Researcher: The target is a DUF192 domain-containing protein from unclassified Halobacteriales.

Target sequence: MEIVHQESGEPLATTVEIADTRLARARGLMFRQSIPDDDALVLSYDGQSTRRLHMLFVPFDIDAIWLADGVVQATKRLPAWIGHGRAVADTVVELPVGAADGVEPGDHVRLAQTGQSRSSHVQ

Starting nanobody sequence: QVQLVESGGGLVQAGGSLTLSCVASGRTSSINAVGWFRQAPGKEREFVAAIRLTGGFTNYADSVKGRFTISRDDAKNTVYLQMNSLKPEETAVYYCAAKLGRGLVHKLENYDYWGQGTQVTVSS

This is the structural model for those sequences.
């Protein structure tokens, strides 16, 4: 399972954890020591609304991507402890810091099975 | 600090082939990806190909897909660009670049270190 930037075909993460319950989303990355380099935490919601992120009890920086129907609404680097952000989304992808560099609003990001995202079809 | 040295440029007939080499030195263990960019006279530098040194992901500009192949030899700290079926419009200075961060590999602004470039001239 991978997170793929469709315009480039590039995987943003190759190991995906999905948080699709209220408790899992509320916990998020809290109380973890780090996020591995190839990992993503995906916060999955029913429908689109303003989705707020906080970094309380998250002792490392991350990159976050807000998605609505697979379309990037915003990206933000969130500093440890004090980072926050929001956008209208049905999905939020939390990534290791740097992983969202070059991803822009309006781009398409999808969840794909491993092997579908290899580079042969990228501009 | 990373240093990059390109080689293998030269004059070639249209339809011909060249192999470019990029040798990295310095703190090479910090490099996430190596990319090739090119700049024709009067034009902006543009993406050609990149290889991520972890996982083997490769990316190519649409204009070179199927004709160019990027590869690496970790023992020599060298990345290669095999260029086949060259066209006159591919005449340019070719630059090797190293990217330390995890971001997208086709974005010129994501690259931290640059070589001095090697001239490729494709005659019609």
């Amino acid at each position: 399972m991978e997170i793929v930037h469709q315009e480039s075909g590039e995987p943003l993460a190759t190991t995906v954890e999905i948080a699709d319950t209220r408790l899992a989303r509320a916990r998020g990355l809290m109380f973890r020591q780090s996020i591995p380099d190839d990992d993503a935490l995906v916060l999955s919601y029913d429908g689109q609304s303003t989705r707020r992120l906080h970094m309380l009890f998250v002792p490392f920086d991350i990159d976050a991507i807000w998605l609505a129907d697979g379309v990037v609404q915003a990206t933000k680097r969130l500093p440890a402890w004090i980072g926050h952000g929001r956008a209208v989304a049905d999905t939020v992808v939390e990534l290791p810091v740097g992983a969202a560099d070059g991803v822009e609003p309006g781009d398409h990001v999808r969840l794909a099975q491993t092997g579908q995202s290899r580079s042969s079809h990228v501009q | 600090q990373v240093q990059l040295v390109e080689s293998g440029g030269g004059l070639v007939q249209a339809g011909g082939s060249l192999t470019l080499s990029c040798v990295a030195s310095g703190r090479t263990s910090s490099i996430n990806a190596v990319g090739w960019f090119r700049q024709a006279p009067g034009k902006e530098r543009e993406f050609v190909a990149a290889i991520r040194l972890t996982g083997g992901f490769t990316n190519y500009a649409d204009s070179v897909k199927g004709r160019f192949t990027i590869s690496r030899d970790d023992a020599k700290n060298t990345v290669y660009l095999q260029m086949n079926s060259l066209k006159p419009e591919e005449t340019a200075v070719y630059y090797c670049a190293a990217k330390l961060g995890r971001g997208l590999v086709h974005k010129l602004e994501n690259y931290d270190y640059w070589g001095q470039g090697t001239q490729v001239t494709v005659s019609s």

Modeller: Every structure and binding effect here is computed rather than measured.

Researcher: What does L104N, in the binder's CDR3, do?

Modeller: Predicted binding is far weaker. The leucine nestles against target H5, E10, G102 and V103, and its backbone hydrogen-bonds to that of target D101. With asparagine, no reliable binding pose emerges, which suggests that a small polar amide cannot replace this hydrophobic packing.

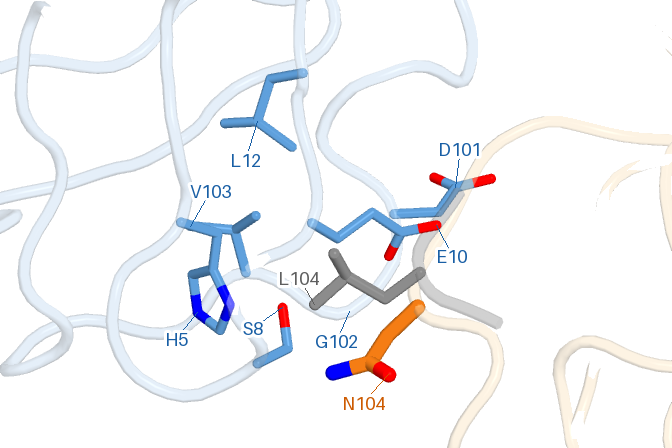
L104N overlaid on the earlier pose, with the old side chain gray, the new one orange and target residues including H5, E10 and V103 blue. The close-ups each come from a single predicted structure, whose polar contacts are dashed; the text follows the consensus of the predictions, so the two can differ.

Researcher: And T58Y, in CDR2?

Modeller: It is predicted to be neutral. Threonine has no lasting contact with the target, and tyrosine only grazes target S120, so the ring apparently adds little. Threonine stays.

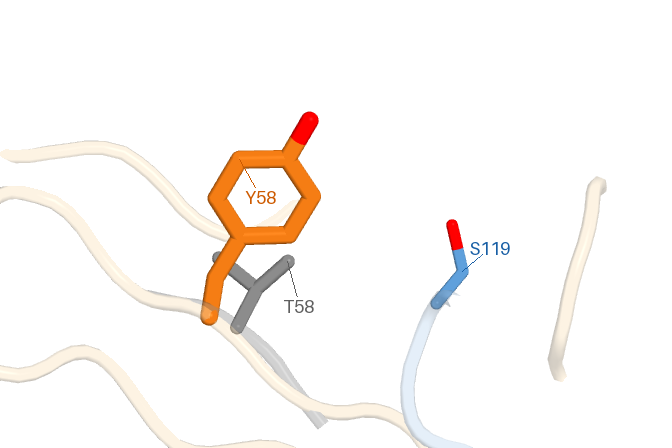
T58Y with target S119.

Researcher: What about its neighbour, N59F?

Modeller: That ranks lower. Asparagine only brushes target S8, yet with phenylalanine the binder has no dependable placement. A bulky ring may be hard to accommodate here.

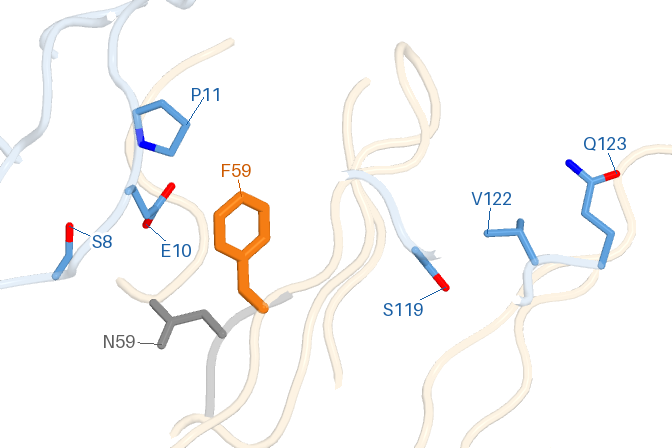
N59F with target residues including S8, E10 and V122.

Researcher: How does F57L, also in CDR2, fare?

Modeller: It is less likely to bind, by the model. Phenylalanine lies across target G9, E10 and P11, whereas leucine reaches only P11. Binder H106 gains packing against target S8 and a backbone hydrogen bond to target E10, but these seem not to make up for the broad aromatic face.

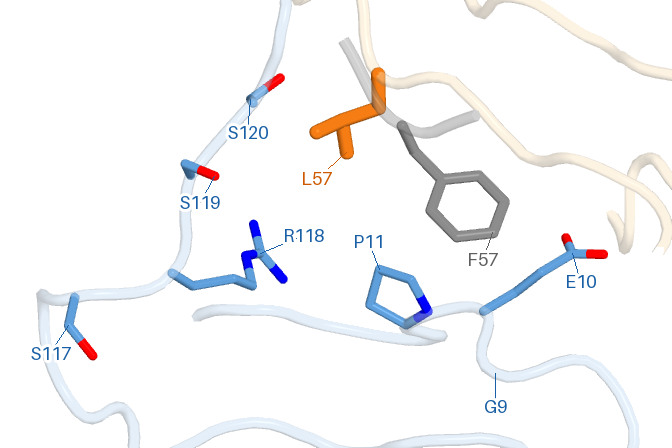
F57L with target residues including G9, E10 and P11.

Researcher: What happens with K107D in CDR3?

Modeller: It is predicted to be strongly deleterious. Lysine rests against target G102 and forms a salt bridge with target E104. Aspartate would bring a negative charge toward that glutamate, a plausible reason why no convincing pose remains.

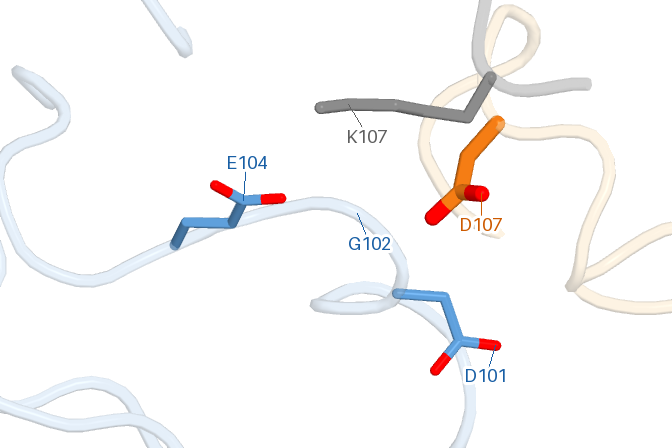
K107D with target D101, G102 and E104.

Researcher: And H106Y, beside it?

Modeller: The ranking is about the same. Histidine skims target S8, while tyrosine packs against both S8 and target V122. The added contact brings no evident advantage, so histidine is retained.

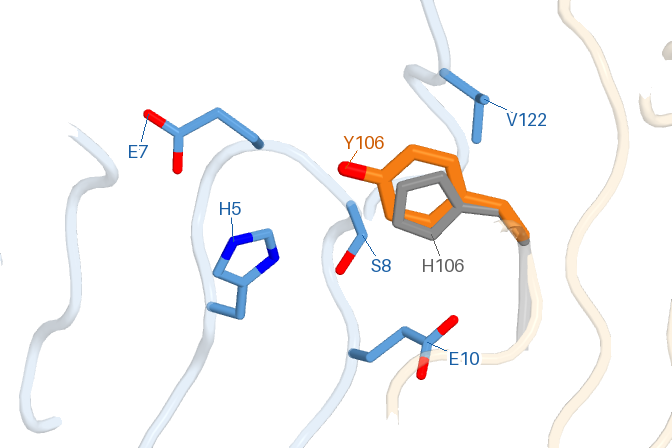
H106Y with target residues including S8 and V122.

Researcher: What does the round with R52Q, in CDR2, show?

Modeller: Predicted binding is essentially unchanged. Arginine's salt bridge to target E10 disappears, and glutamine finds no steady partner. Binder H106 gains a backbone hydrogen bond to the same glutamate, so either that compensates or the bridge contributes little. Arginine stays.

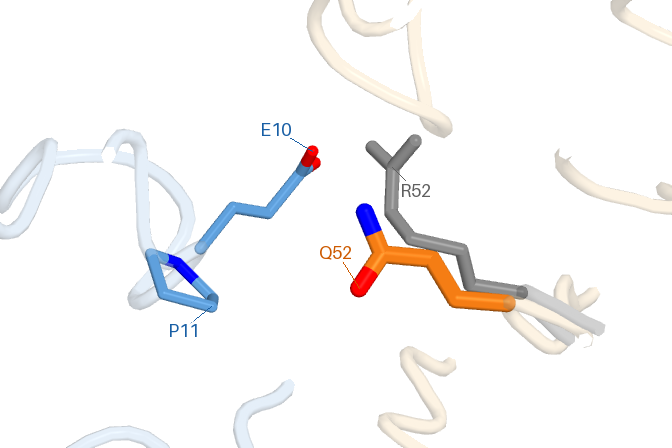
R52Q with target E10 and P11.

Researcher: How about V105I in CDR3?

Modeller: It ranks higher and becomes the best design so far. Isoleucine keeps the backbone hydrogen bond to target E10, though valine's packing there is lost. The gains are next door: binder H106 packs against target S8 and makes a backbone hydrogen bond to target E10, while binder K107 hydrogen-bonds to the backbone of target G102. The larger branched side chain may settle the loop into a better fit.

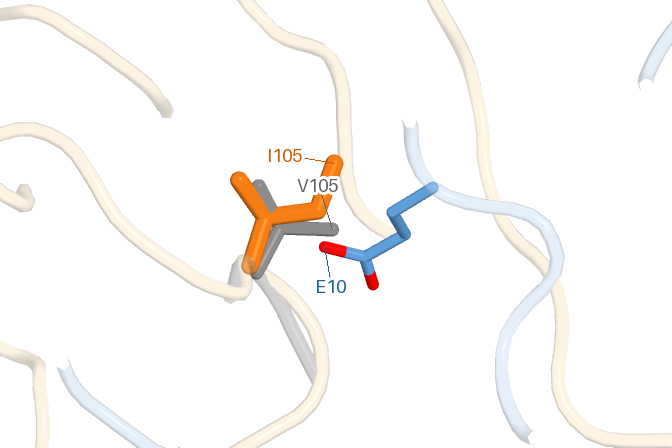
V105I with target E10.

Researcher: With V105I carried forward, what does G103Y do in that loop?

Modeller: By the model, the variant is far less likely to bind. Glycine pairs backbone to backbone with target G98, and tyrosine leaves no credible pose. Such a close approach may need glycine's small size or unusual backbone freedom.

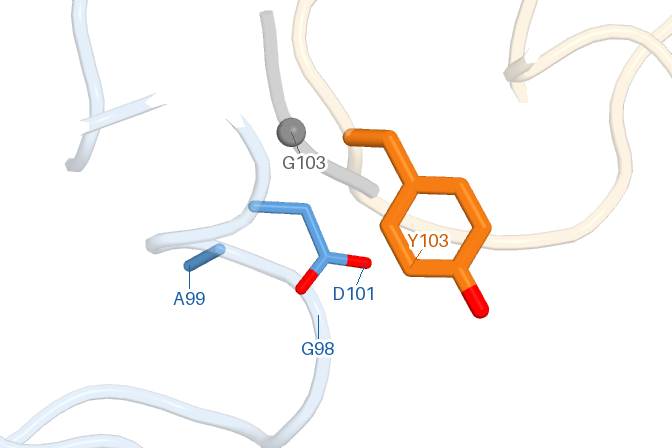
G103Y with target G98, A99 and D101.

Researcher: Back in CDR2, what about F57R?

Modeller: It ranks far lower. In the best design so far, the ring sits against target E10 and P11, but with arginine the complex cannot be placed reliably. A flexible, charged chain seems a poor substitute for a flat nonpolar surface, even beside a glutamate.

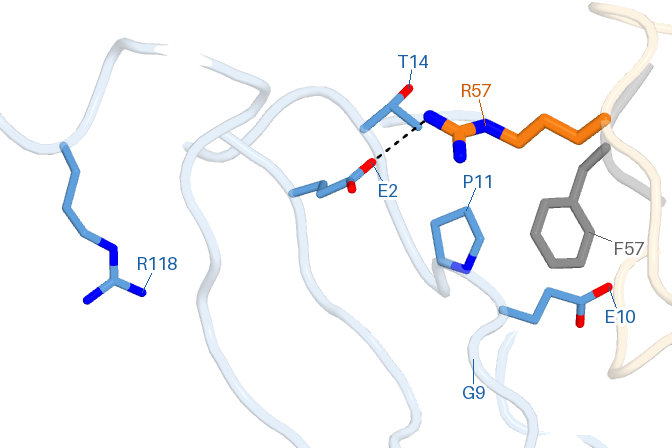
F57R with target residues including E10, P11 and R118.

Researcher: And L104Y in CDR3?

Modeller: This mutation is predicted to be highly deleterious. Leucine's fit among target H5, E10, G102 and V103 gives way to an uncertain pose. Since both a smaller amide and a larger phenol fare badly, the site probably selects for shape as well as hydrophobicity.

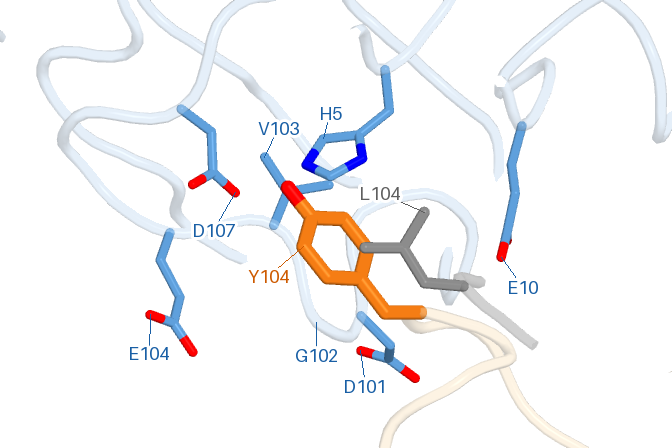
L104Y overlaid on the earlier pose, with target residues including H5, E10, G102 and V103.

Researcher: What comes of F57Y in CDR2?

Modeller: Predicted binding is weaker. Tyrosine preserves the packing against target E10 and P11 and even adds a hydrogen bond to the backbone of target G9, so the contacts don't explain the drop. One possibility is that stripping water from the hydroxyl costs more than the bond returns.

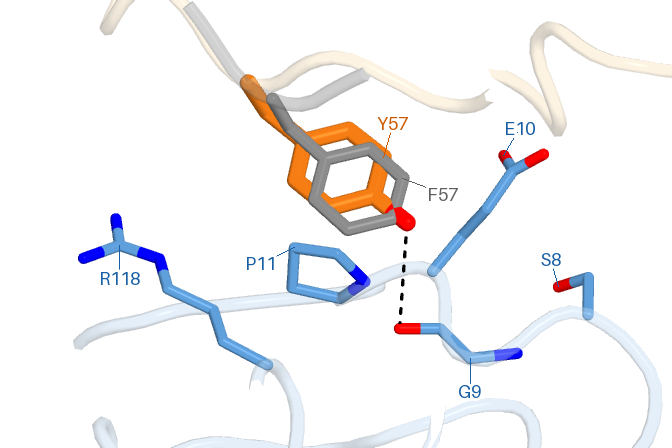
F57Y with target residues including G9, E10 and P11.

Researcher: And N59Y, in the same loop?

Modeller: It is predicted to be deleterious. In the best design so far, asparagine hydrogen-bonds to target E10; tyrosine leans on target S8 instead. Binder H106 loses its contacts with both, and binder R102 trades a salt bridge with target D38 for packing against target P96. Together with N59F, this suggests that a large ring here disturbs the surrounding interface.

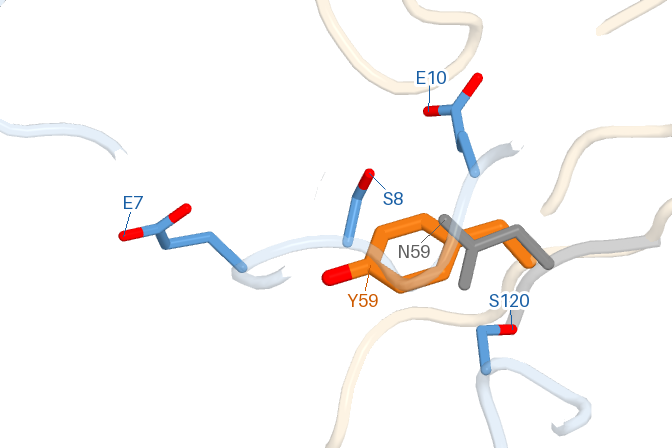
N59Y with target E7, S8, E10 and S120.

Researcher: What does F57G do?

Modeller: Predicted binding is much weaker. Without a side chain, this CDR2 position loses its hold on target E10 and P11. Binder R102 also shifts, leaving its salt bridge with target D38 to contact target P96 and the backbone of target V97. The missing ring is the likeliest cause, and none of the replacements tried matches phenylalanine.

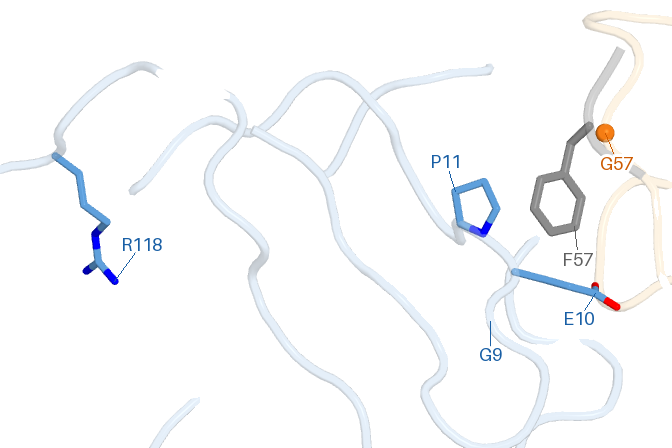
F57G with target G9, E10, P11 and R118.

Researcher: How does I105K in CDR3 turn out?

Modeller: It ranks far below the best design so far. Isoleucine bonds to target E10 through its backbone, which lysine could also do in principle, yet no trustworthy pose results. Valine and isoleucine are both hydrophobic and branched near the backbone, so the loop may depend on those features for its shape.

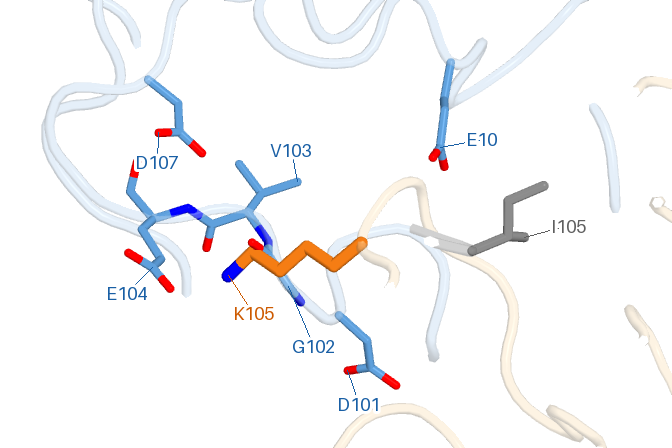
I105K overlaid on the earlier pose, with target residues including E10, D101 and E104.

Researcher: What about K99Q, near the start of CDR3?

Modeller: It is predicted to be beneficial and joins V105I in the best design so far. Neither lysine nor glutamine makes steady contact with the target, and binder K107 actually loses its hydrogen bond to the backbone of target G102. The contacts therefore don't account for the gain, though an indirect effect on loop shape or charge is possible.

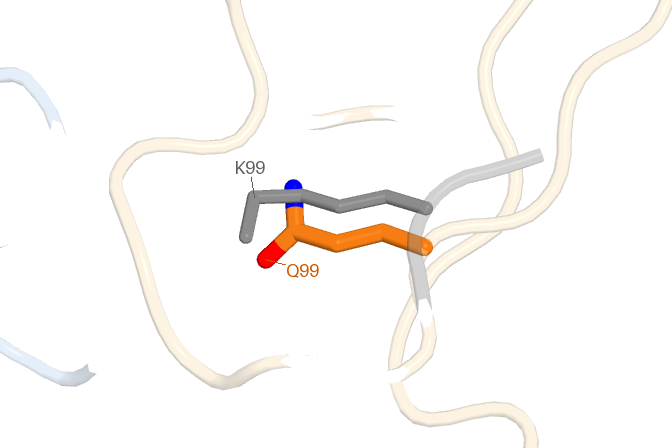
K99Q, with no target residue near enough to be drawn.

Researcher: On that background, what does N59D in CDR2 do?

Modeller: It is about as likely to bind, by the model. Asparagine's hydrogen bond to target E10 is lost, and aspartate just brushes target S8. Binder H106 loses its hydrogen bonds to target E10, and binder R52 its bond to the backbone of target P11, while binder I105 gains packing against target E10. Those bonds appear dispensable or replaceable, so size may matter more at this position. Asparagine is kept.

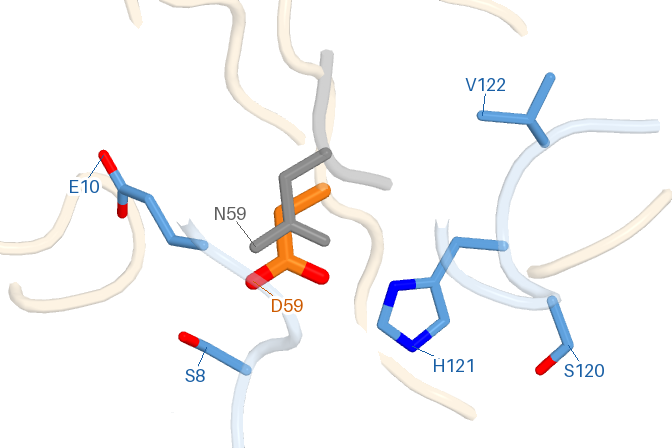
N59D with target residues including S8 and E10.

Researcher: And R102V in CDR3?

Modeller: That mutation ranks lower. Arginine packs against target D37, and valine touches target G98 and A99 as well, so lost contact is no explanation. The positive charge may suit the acidic patch at target D37 and D38 even without a steady salt bridge.

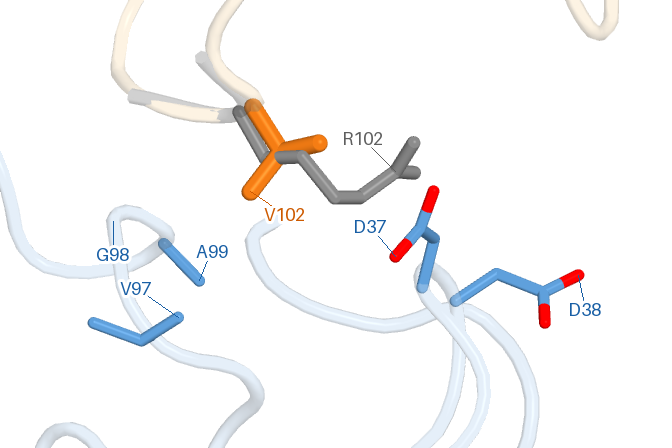
R102V with target residues including D37, D38, G98 and A99.

Researcher: Which design is best overall?

Modeller: The one carrying V105I and K99Q, which ranks far higher than the start and has a confidently predicted interface.

Its sequence is: QVQLVESGGGLVQAGGSLTLSCVASGRTSSINAVGWFRQAPGKEREFVAAIRLTGGFTNYADSVKGRFTISRDDAKNTVYLQMNSLKPEETAVYYCAAQLGRGLIHKLENYDYWGQGTQVTVSS

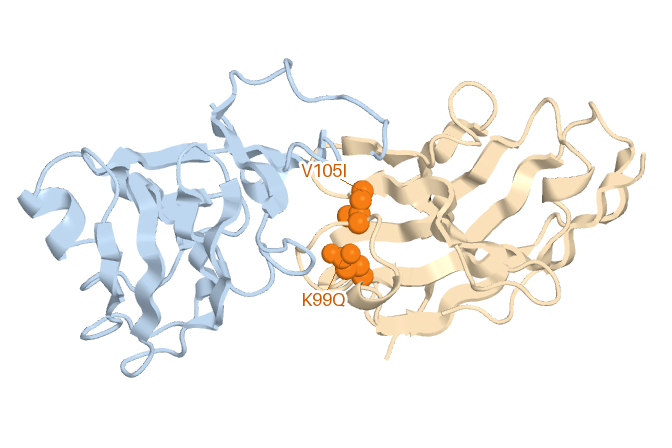
The final complex, with the target pale blue, the binder pale orange and the side chains changed by V105I and K99Q as orange spheres.

Researcher: So what does this target want from a binder?

Modeller: The predictions favor a CDR3 whose backbone hydrogen-bonds to target G98, D101 and E10. In that binder loop, they prefer glycine at 103, leucine at 104 for packing, and a branched hydrophobic residue at 105, with isoleucine ahead of valine. Arginine at 102 and lysine at 107 suit the acidic target residues D37 and E104, while glutamine is preferred to lysine at binder position 99, away from direct contact.

In CDR2, they favor phenylalanine at 57 against target E10 and P11, and a small polar residue at 59. Binder positions 52, 58 and 106 tolerate the mutations tried. Binder N110 contacts target D101, and framework residues F47, Y60 and D62 meet the target at S120 or V122, but their importance is untested.

The predictions argue against bulk at binder position 103, aromatic rings at 59, polar or oversized replacements at 104, lysine at 105, a negative charge at 107, and giving up the phenylalanine at 57. Extra contacts alone do not reliably strengthen predicted binding.